Target, a DUF3024 domain-containing protein from Betaproteobacteria: MLHIELKEQIETTFDNTQVVSVTLCRDALELNLANGVEMVLRIVSPTEYAMNWRWGDAAQMSIDTAPVHKSLKTFPNHFHTVDGKVVDDPVTEIGAEPWRNVRTLIERLLAQPMLG

Starting nanobody: QVQLVESGGGLVQPGGSLRLSCAASGFTFRRYNMNWVRQPPGKGLEWVSDIKAKDGTTTYADSVEGRFTIIRDNDKKMVYLQMTSLKTEDTAVYYCARGFDTPHPPFRLYGVIYEGQGTQVTVSS

The two are predicted to dock like this:
Amino acid sequence: MLHIELKEQIETTFDNTQVVSVTLCRDALELNLANGVEMVLRIVSPTEYAMNWRWGDAAQMSIDTAPVHKSLKTFPNHFHTVDGKVVDDPVTEIGAEPWRNVRTLIERLLAQPMLG
Amino acid sequence: QVQLVESGGGLVQPGGSLRLSCAASGFTFRRYNMNWVRQPPGKGLEWVSDIKAKDGTTTYADSVEGRFTIIRDNDKKMVYLQMTSLKTEDTAVYYCARGFDTPHPPFRLYGVIYEGQGTQVTVSS
């Protein structure tokens, strides 16, 4: 249900020059962005999600809500950088409507595949 | 047209061995981490094992460590799960899955995509 709604919102908001494909894969979304970013999104709820991506041959990156990095300001959500560091989540607001977080991430990755 | 086709399941007695296979097509196999996940009767999916694309590093769920071995063959685009010392608790439909690595065990399922029909493993006296 949620991933079906998100797929429709992505397809409505972005054209083929931005998002090449969005595929529903049972309980996840797979996206290919026009700049070569490949994403896998699994959104359980506004407070439980994992958003994974990679760009070319770089190490994979993610934003997720696993409650294991208690020292971060954005705890529990956090960003795993291409360099393997764990930092504050610069994109998503935990508890916000899933579409807001997903749209914002896609927009950021279209401009900066590594967020920085 | 991504396809993951699992095979090799069957009925075995406790303590027995079985080797599962997964044939992959429709994606750049060597770029994806490959996983086995399973669904016990009447339960949700459980992550079992992965093998990383980049360096072949393997990890296992605690319940199967020491008994199961995941193997990949990038040339044949195959993934295997060698299972030994099987227990009744290993009874499940087993799926292979492709995905990105997630660094947290509770979230491992969130980074994988499974598309096949799975293969049934039944461990029973």

Residues are numbered sequentially along each chain, not by an antibody scheme. The site runs across the target's strands, through Glu30, Val40, Arg42, Glu48 and Arg54, and takes in a loop bearing Ala66, Val68 and His69 near strand residues His78 and His80. The binder meets it mostly with residues 98 to 116, in and just after its third hypervariable loop. All structures and binding changes here are computed predictions, and none has been checked by experiment. Each variant is built on, and compared with, the best design so far, called the template.

Variant 1 changes binder Asp101 to Thr and Val112 to Leu. Asp101 rests against target Gln60 and shares a backbone hydrogen bond with it, while Val112 has a backbone bond to target Arg42. Predicted binding is stronger, and both edits enter the template. The backbone bonds persist, but Thr101 no longer packs against Gln60, and binder Phe100 loses touch with target Glu38. These contacts do not explain the gain, and neither edit can be credited alone.

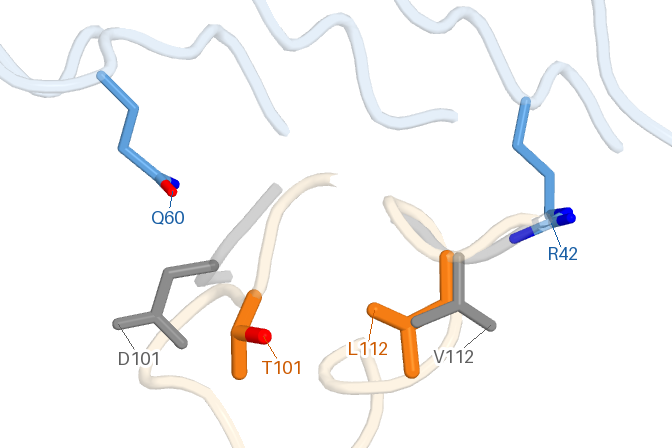
Asp101 to Thr and Val112 to Leu, with old side chains gray, new ones orange, and target Arg42 and Gln60 blue. Each close-up shows one of several predicted models, with close polar atoms joined by dashes; a bond that most other predictions lack is treated as absent in the text.

Variant 2 changes binder His104 to Asp. The histidine lies against target Ala66, Val68, His69 and His80 and hydrogen bonds to His78 and His80. By the model, this design is more likely to bind, so Asp104 is carried forward. It keeps those hydrogen bonds and adds one to His69. Binder Pro106 now meets target Val68, while binder Tyr110 loses its backbone bond to target Arg42. A carboxylate probably suits the clustered histidines, which can donate hydrogen bonds, well enough to offset the like charge of nearby target Asp64.

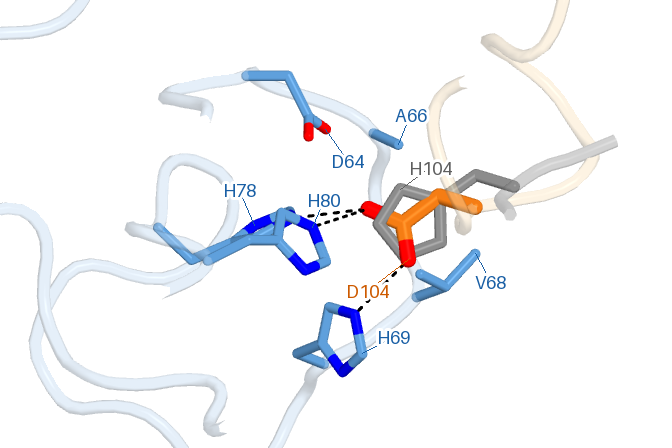
His104 to Asp, with target Asp64, Ala66, Val68, His69, His78 and His80.

Variant 3 changes binder Phe107 to Tyr and Tyr110 to His. Phe107 sits on target Glu48, Tyr49, Asp64, Thr65 and Ala66. Tyr110 covers target Arg42, Val44, Glu48 and Ala50 and hydrogen bonds to Glu48. Predicted binding is much weaker, and the template stands. Tyr107 gains a hydrogen bond to Thr65 but leaves Glu48 and Tyr49, while His110 keeps the Glu48 bond but packs only against Arg42 and Ala50. Reduced aromatic packing is a plausible cause, though this variant cannot apportion it.

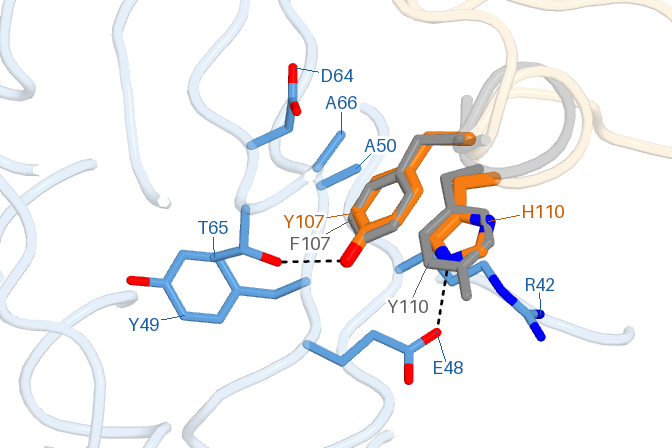
Phe107 to Tyr and Tyr110 to His, with target Arg42, Glu48, Tyr49, Ala50 and Asp64 to Ala66.

Variant 4 changes binder Asp104 to Lys, replacing the side chain bonded to target His69, His78 and His80. The model finds binding far less likely, and Asp104 stays. No reliable bound arrangement emerges, so there are no new contacts to read. A long, positive side chain presumably fits poorly among the histidines, even with target Asp64 close by.

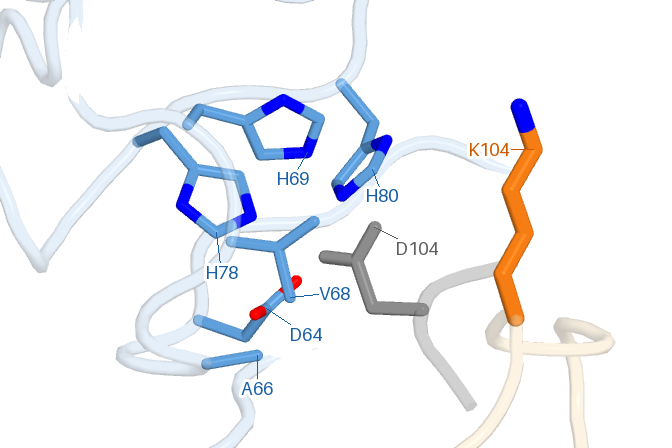
Asp104 to Lys, with target Asp64, His69, His78 and His80.

Variant 5 changes binder Tyr110 to His on its own, again replacing the ring that spans target Arg42, Val44, Glu48 and Ala50. Predicted binding weakens, and the edit is dropped. The hydrogen bond to Glu48 survives, but packing against Val44 and Glu48 goes, suggesting that the larger ring matters. Variant 3 falls further from the same template, so Phe107 to Tyr appears to add its own cost, at least alongside His110.

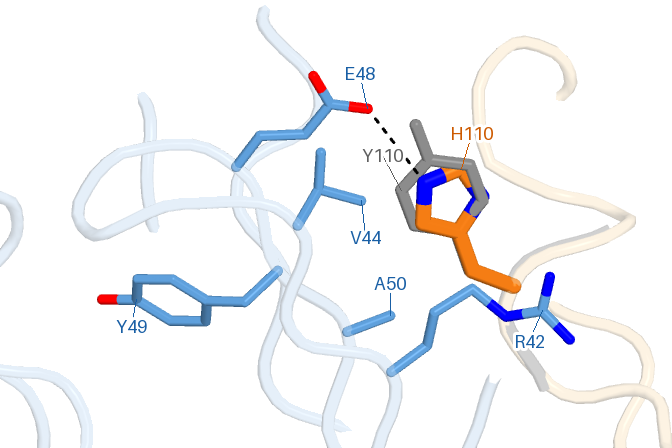
Tyr110 to His, with target Arg42, Val44, Glu48, Tyr49 and Ala50.

Variant 6 changes binder Leu109 to Gln. The leucine only grazes target Arg42. Predicted binding drops sharply, and the template keeps Leu109. The complex cannot be placed with confidence, and so slight a contact does not explain the loss. The leucine may support the binder loop's own shape in a way that polar glutamine cannot.

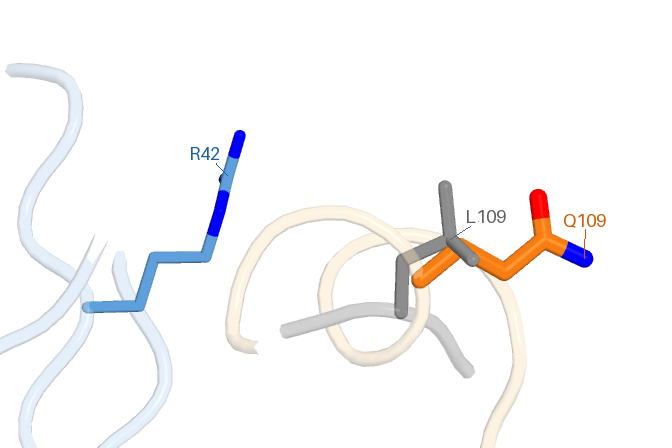
Leu109 to Gln, with target Arg42.

Variant 7 changes binder Tyr114 to Pro. The tyrosine leans on target Arg26 and hydrogen bonds to target Asp27. This design is less likely to bind, by the model, and is set aside. Proline shows only a backbone hydrogen bond to Arg26, which probably does not make up for the tyrosine's contacts.

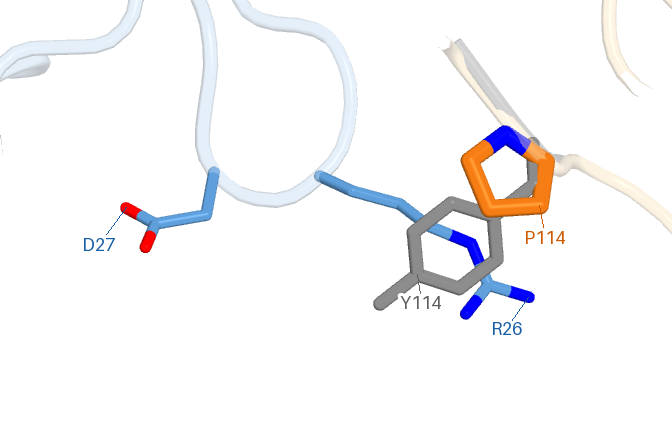
Tyr114 to Pro, with target Arg26 and Asp27.

Variant 8 changes binder Tyr32 to Glu and Ile113 to Leu. Tyr32 has only faint contact with target Glu30, Glu38 and Arg54, and Ile113 nestles against target Cys25, Glu30 and Val40. The pair gives stronger predicted binding and joins the template. Glu32 forms a salt bridge with Arg54, despite lying near the negative Glu38, and Leu113 keeps the isoleucine's partners. Binder Tyr110 regains its backbone bond to target Arg42, and binder Glu115 reaches Cys25. The salt bridge is a reasonable explanation, but the edits are not tested apart.

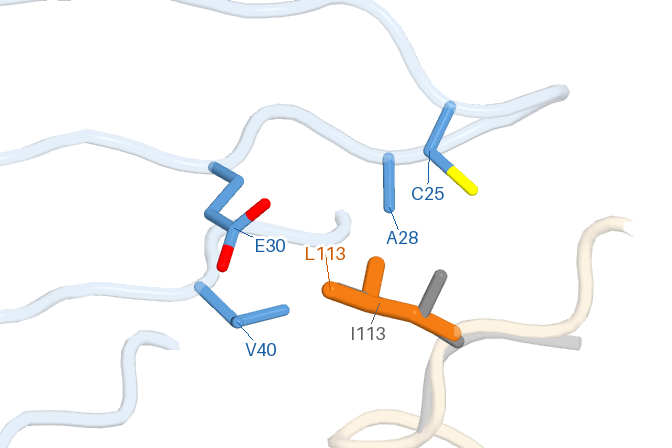
Ile113 to Leu, with target Cys25, Ala28, Glu30 and Val40.

Variant 9 changes binder Arg98 to Gln and Phe100 to Met. Arg98 forms a salt bridge with target Glu30, and Phe100 lies across target Val40, Asn52, Trp53, Arg54 and Gln60. Binding is predicted to be far weaker, so neither edit is kept. Met100 retains those partners and adds target Glu38 and Met39, and binder Thr102 gains some packing, but Gln98 makes no lasting contact. Binder Tyr110, Leu112 and Tyr114 also lose their backbone bonds to the target. Losing the salt bridge may loosen that whole stretch, although a contribution from Met100 cannot be excluded.

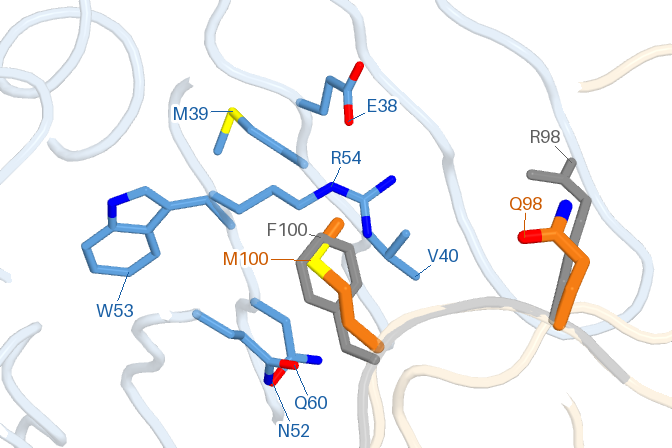
Arg98 to Gln and Phe100 to Met, with target Glu38 to Val40, Asn52 to Arg54, and Gln60.

Variant 10 changes binder Leu109 to Trp and Tyr114 to Glu. Leu109 brushes target Arg42, while Tyr114 now has both packing and a backbone bond with target Arg26. The result is much less likely to bind, by the model, and the template is unchanged. Trp109 reaches target Ala50, but Glu114 has no stable partner. Binder Tyr110 loses its packing with target Val44 and its hydrogen bond to target Glu48, and binder Pro106 leaves target Val68. The bulky tryptophan may displace its neighbours, the loss at Arg26 may matter, or both.

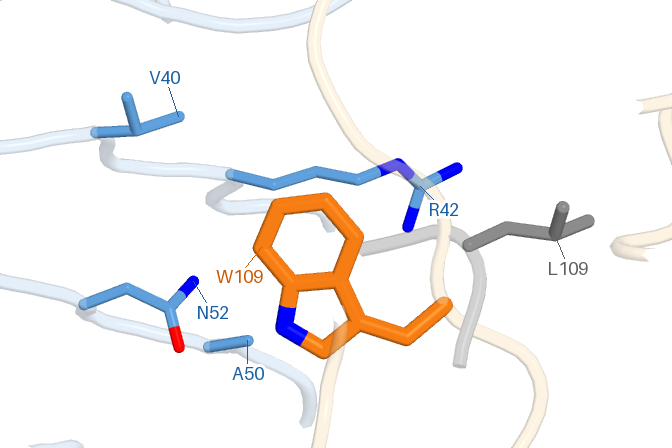
Leu109 to Trp, with target Val40, Arg42, Ala50 and Asn52.

Variant 11 changes binder Pro106 to Phe and Tyr110 to Arg. Pro106 touches target Val68, and Tyr110 occupies its patch on target Arg42, Val44, Glu48 and Ala50. Predicted binding is weaker, and both edits are discarded. Phe106 still meets Val68, while Arg110 forms a salt bridge with Glu48 but misses Val44. Binder Phe107 shifts from Glu48 to Ala50. As with histidine, a polar link to Glu48 seems not to replace the tyrosine's fit, though removing the rigid proline could also contribute.

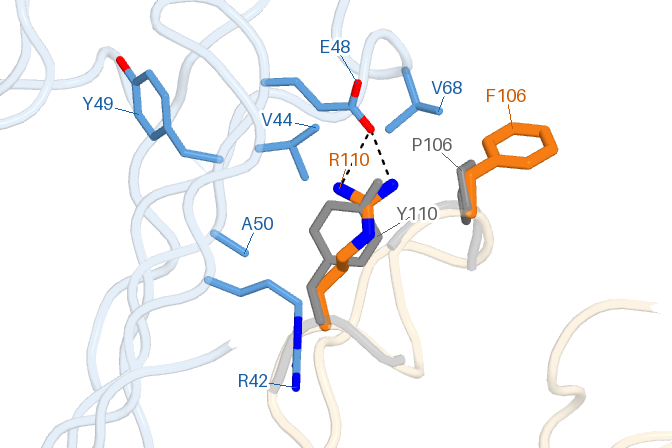
Pro106 to Phe and Tyr110 to Arg, with target Arg42, Val44, Glu48, Ala50 and Val68.

Variant 12 changes binder Thr102 to Ser. The threonine lightly contacts target Asn52, Gln60 and Asp64. Predicted binding is essentially unchanged, and the template retains Thr102. Serine just skims Gln60, and binder Phe107 loses contact with target Glu48. The threonine's methyl group apparently contributes little.

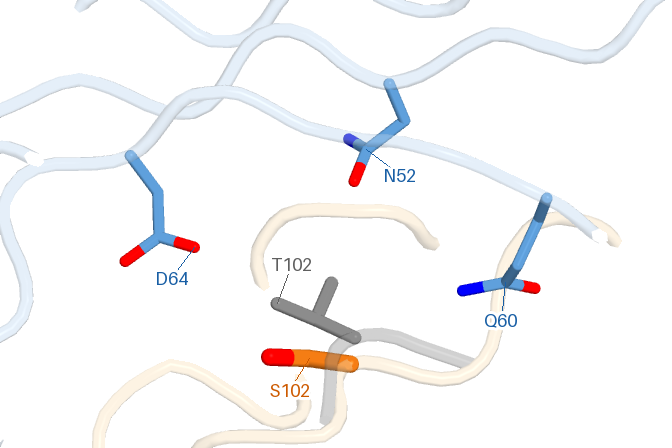
Thr102 to Ser, with target Asn52, Gln60 and Asp64.

Variant 13 changes binder Phe100 to Lys and Thr102 to Tyr. Phe100 covers target Val40, Asn52 to Arg54, and Gln60, whereas Thr102 makes only its light contacts. Modelled binding is much weaker, and the template holds. Lys100 keeps only Gln60, and binder Thr101 loses its backbone bond to that residue. Tyr102 packs against target Ala50, Asn52, Ser62 and Asp64 and hydrogen bonds to Asn52 and the backbone of target Met51, yet these additions do not rescue the pair. Positive charge near Arg54, or a large ring shifting the loop, could be responsible.

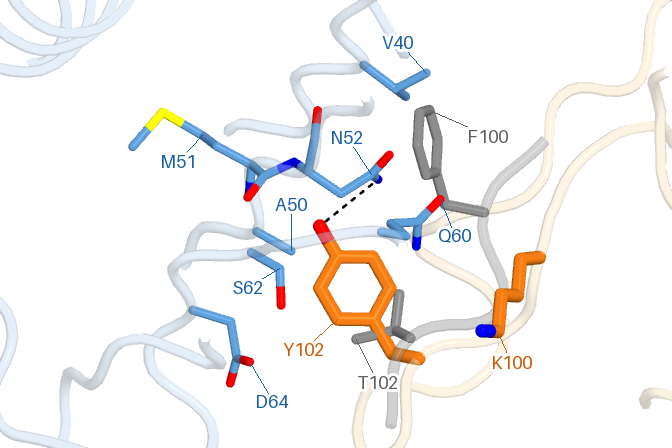
Phe100 to Lys and Thr102 to Tyr, with target Val40, Ala50 to Asn52, Gln60, Ser62 and Asp64.

Variant 14 changes binder Phe100 to Asn, removing the ring from target Val40, Asn52, Trp53, Arg54 and Gln60. By the model, it is about as likely to bind as the template, which keeps Phe100. Asn100 touches only Gln60 and hydrogen bonds to it. Either that bond compensates or the ring contributes less than its broad contact suggests. Loss of the ring alone is therefore unlikely to explain variants 9 and 13.

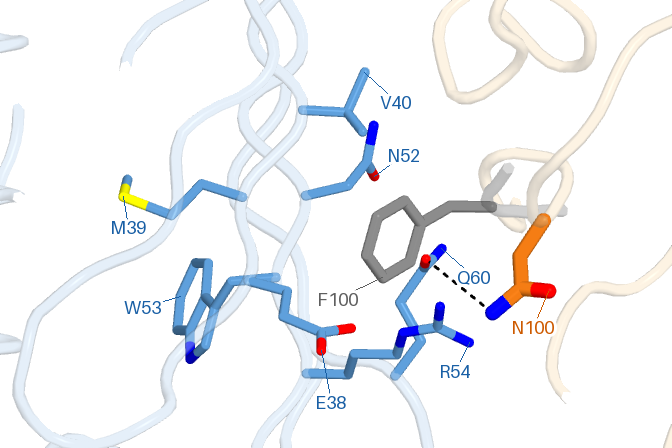
Phe100 to Asn, with target Val40, Asn52, Trp53, Arg54 and Gln60.

Variant 15 changes binder Asp104 to Phe. The aspartate rests on target Ala66 and Val68 and bonds to target His69, His78 and His80. Predicted binding is weaker, so Asp104 remains. Phenylalanine keeps Ala66 and Val68 but makes none of those hydrogen bonds, and binder Pro103, Pro106 and Phe107 each lose some packing. Taken with histidine and lysine at this position, this suggests a preference for a compact hydrogen bond acceptor.

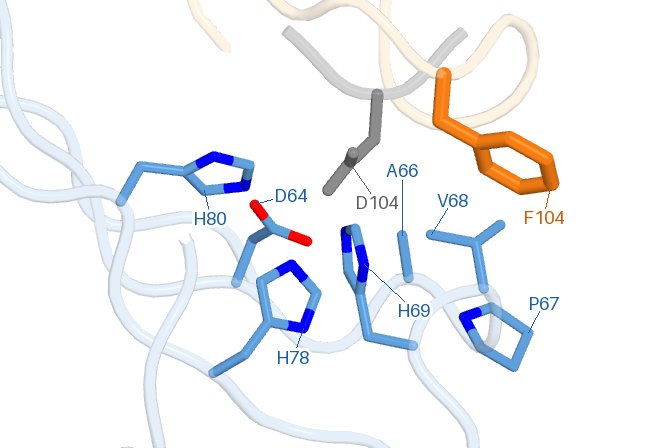
Asp104 to Phe, with target Ala66, Val68, His69, His78 and His80.

The best design overall is variant 8, which carries Tyr32 to Glu, Asp101 to Thr, His104 to Asp, Val112 to Leu and Ile113 to Leu. Its predicted binding is much stronger than that of the starting nanobody, and its interface is modelled with confidence.

Final sequence: QVQLVESGGGLVQPGGSLRLSCAASGFTFRRENMNWVRQPPGKGLEWVSDIKAKDGTTTYADSVEGRFTIIRDNDKKMVYLQMTSLKTEDTAVYYCARGFTTPDPPFRLYGLLYEGQGTQVTVSS

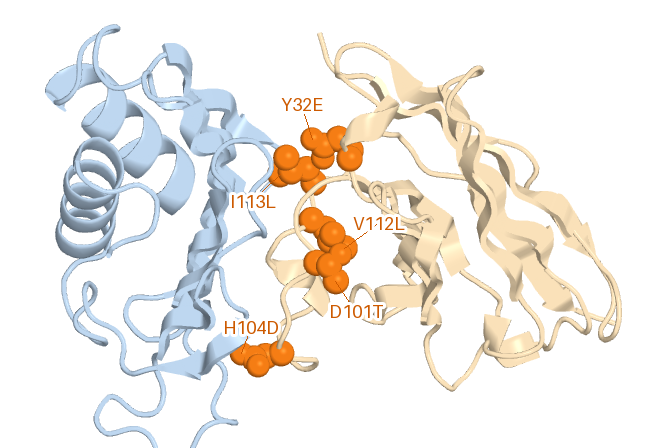
The whole final complex, with the target pale blue, the binder pale orange, and side chains that differ from the start as orange spheres.

Against this target, the predictions most clearly favor a small, acidic acceptor at binder position 104, facing target His69, His78 and His80. Single edits also support tyrosine at 110, reaching target Val44 and Glu48, tyrosine at 114 against target Arg26, and leucine at 109 despite its slight contact. With less certainty, because the evidence comes from paired edits, they favor phenylalanine at 107, arginine at 98 opposite target Glu30, and glutamate at 32 opposite target Arg54. The favored design also has an aliphatic side chain at 113 and backbone bonds from 101 and 112 to target Gln60 and Arg42. There is some latitude at binder position 100, for Phe or Asn, and at 102, for Thr or Ser.

The predictions argue against lysine or phenylalanine at binder position 104, glutamine at 109, histidine at 110 and proline at 114. They also advise caution with large rings at 102 or 109, where the paired edits gain new contacts but disturb those the loop already makes.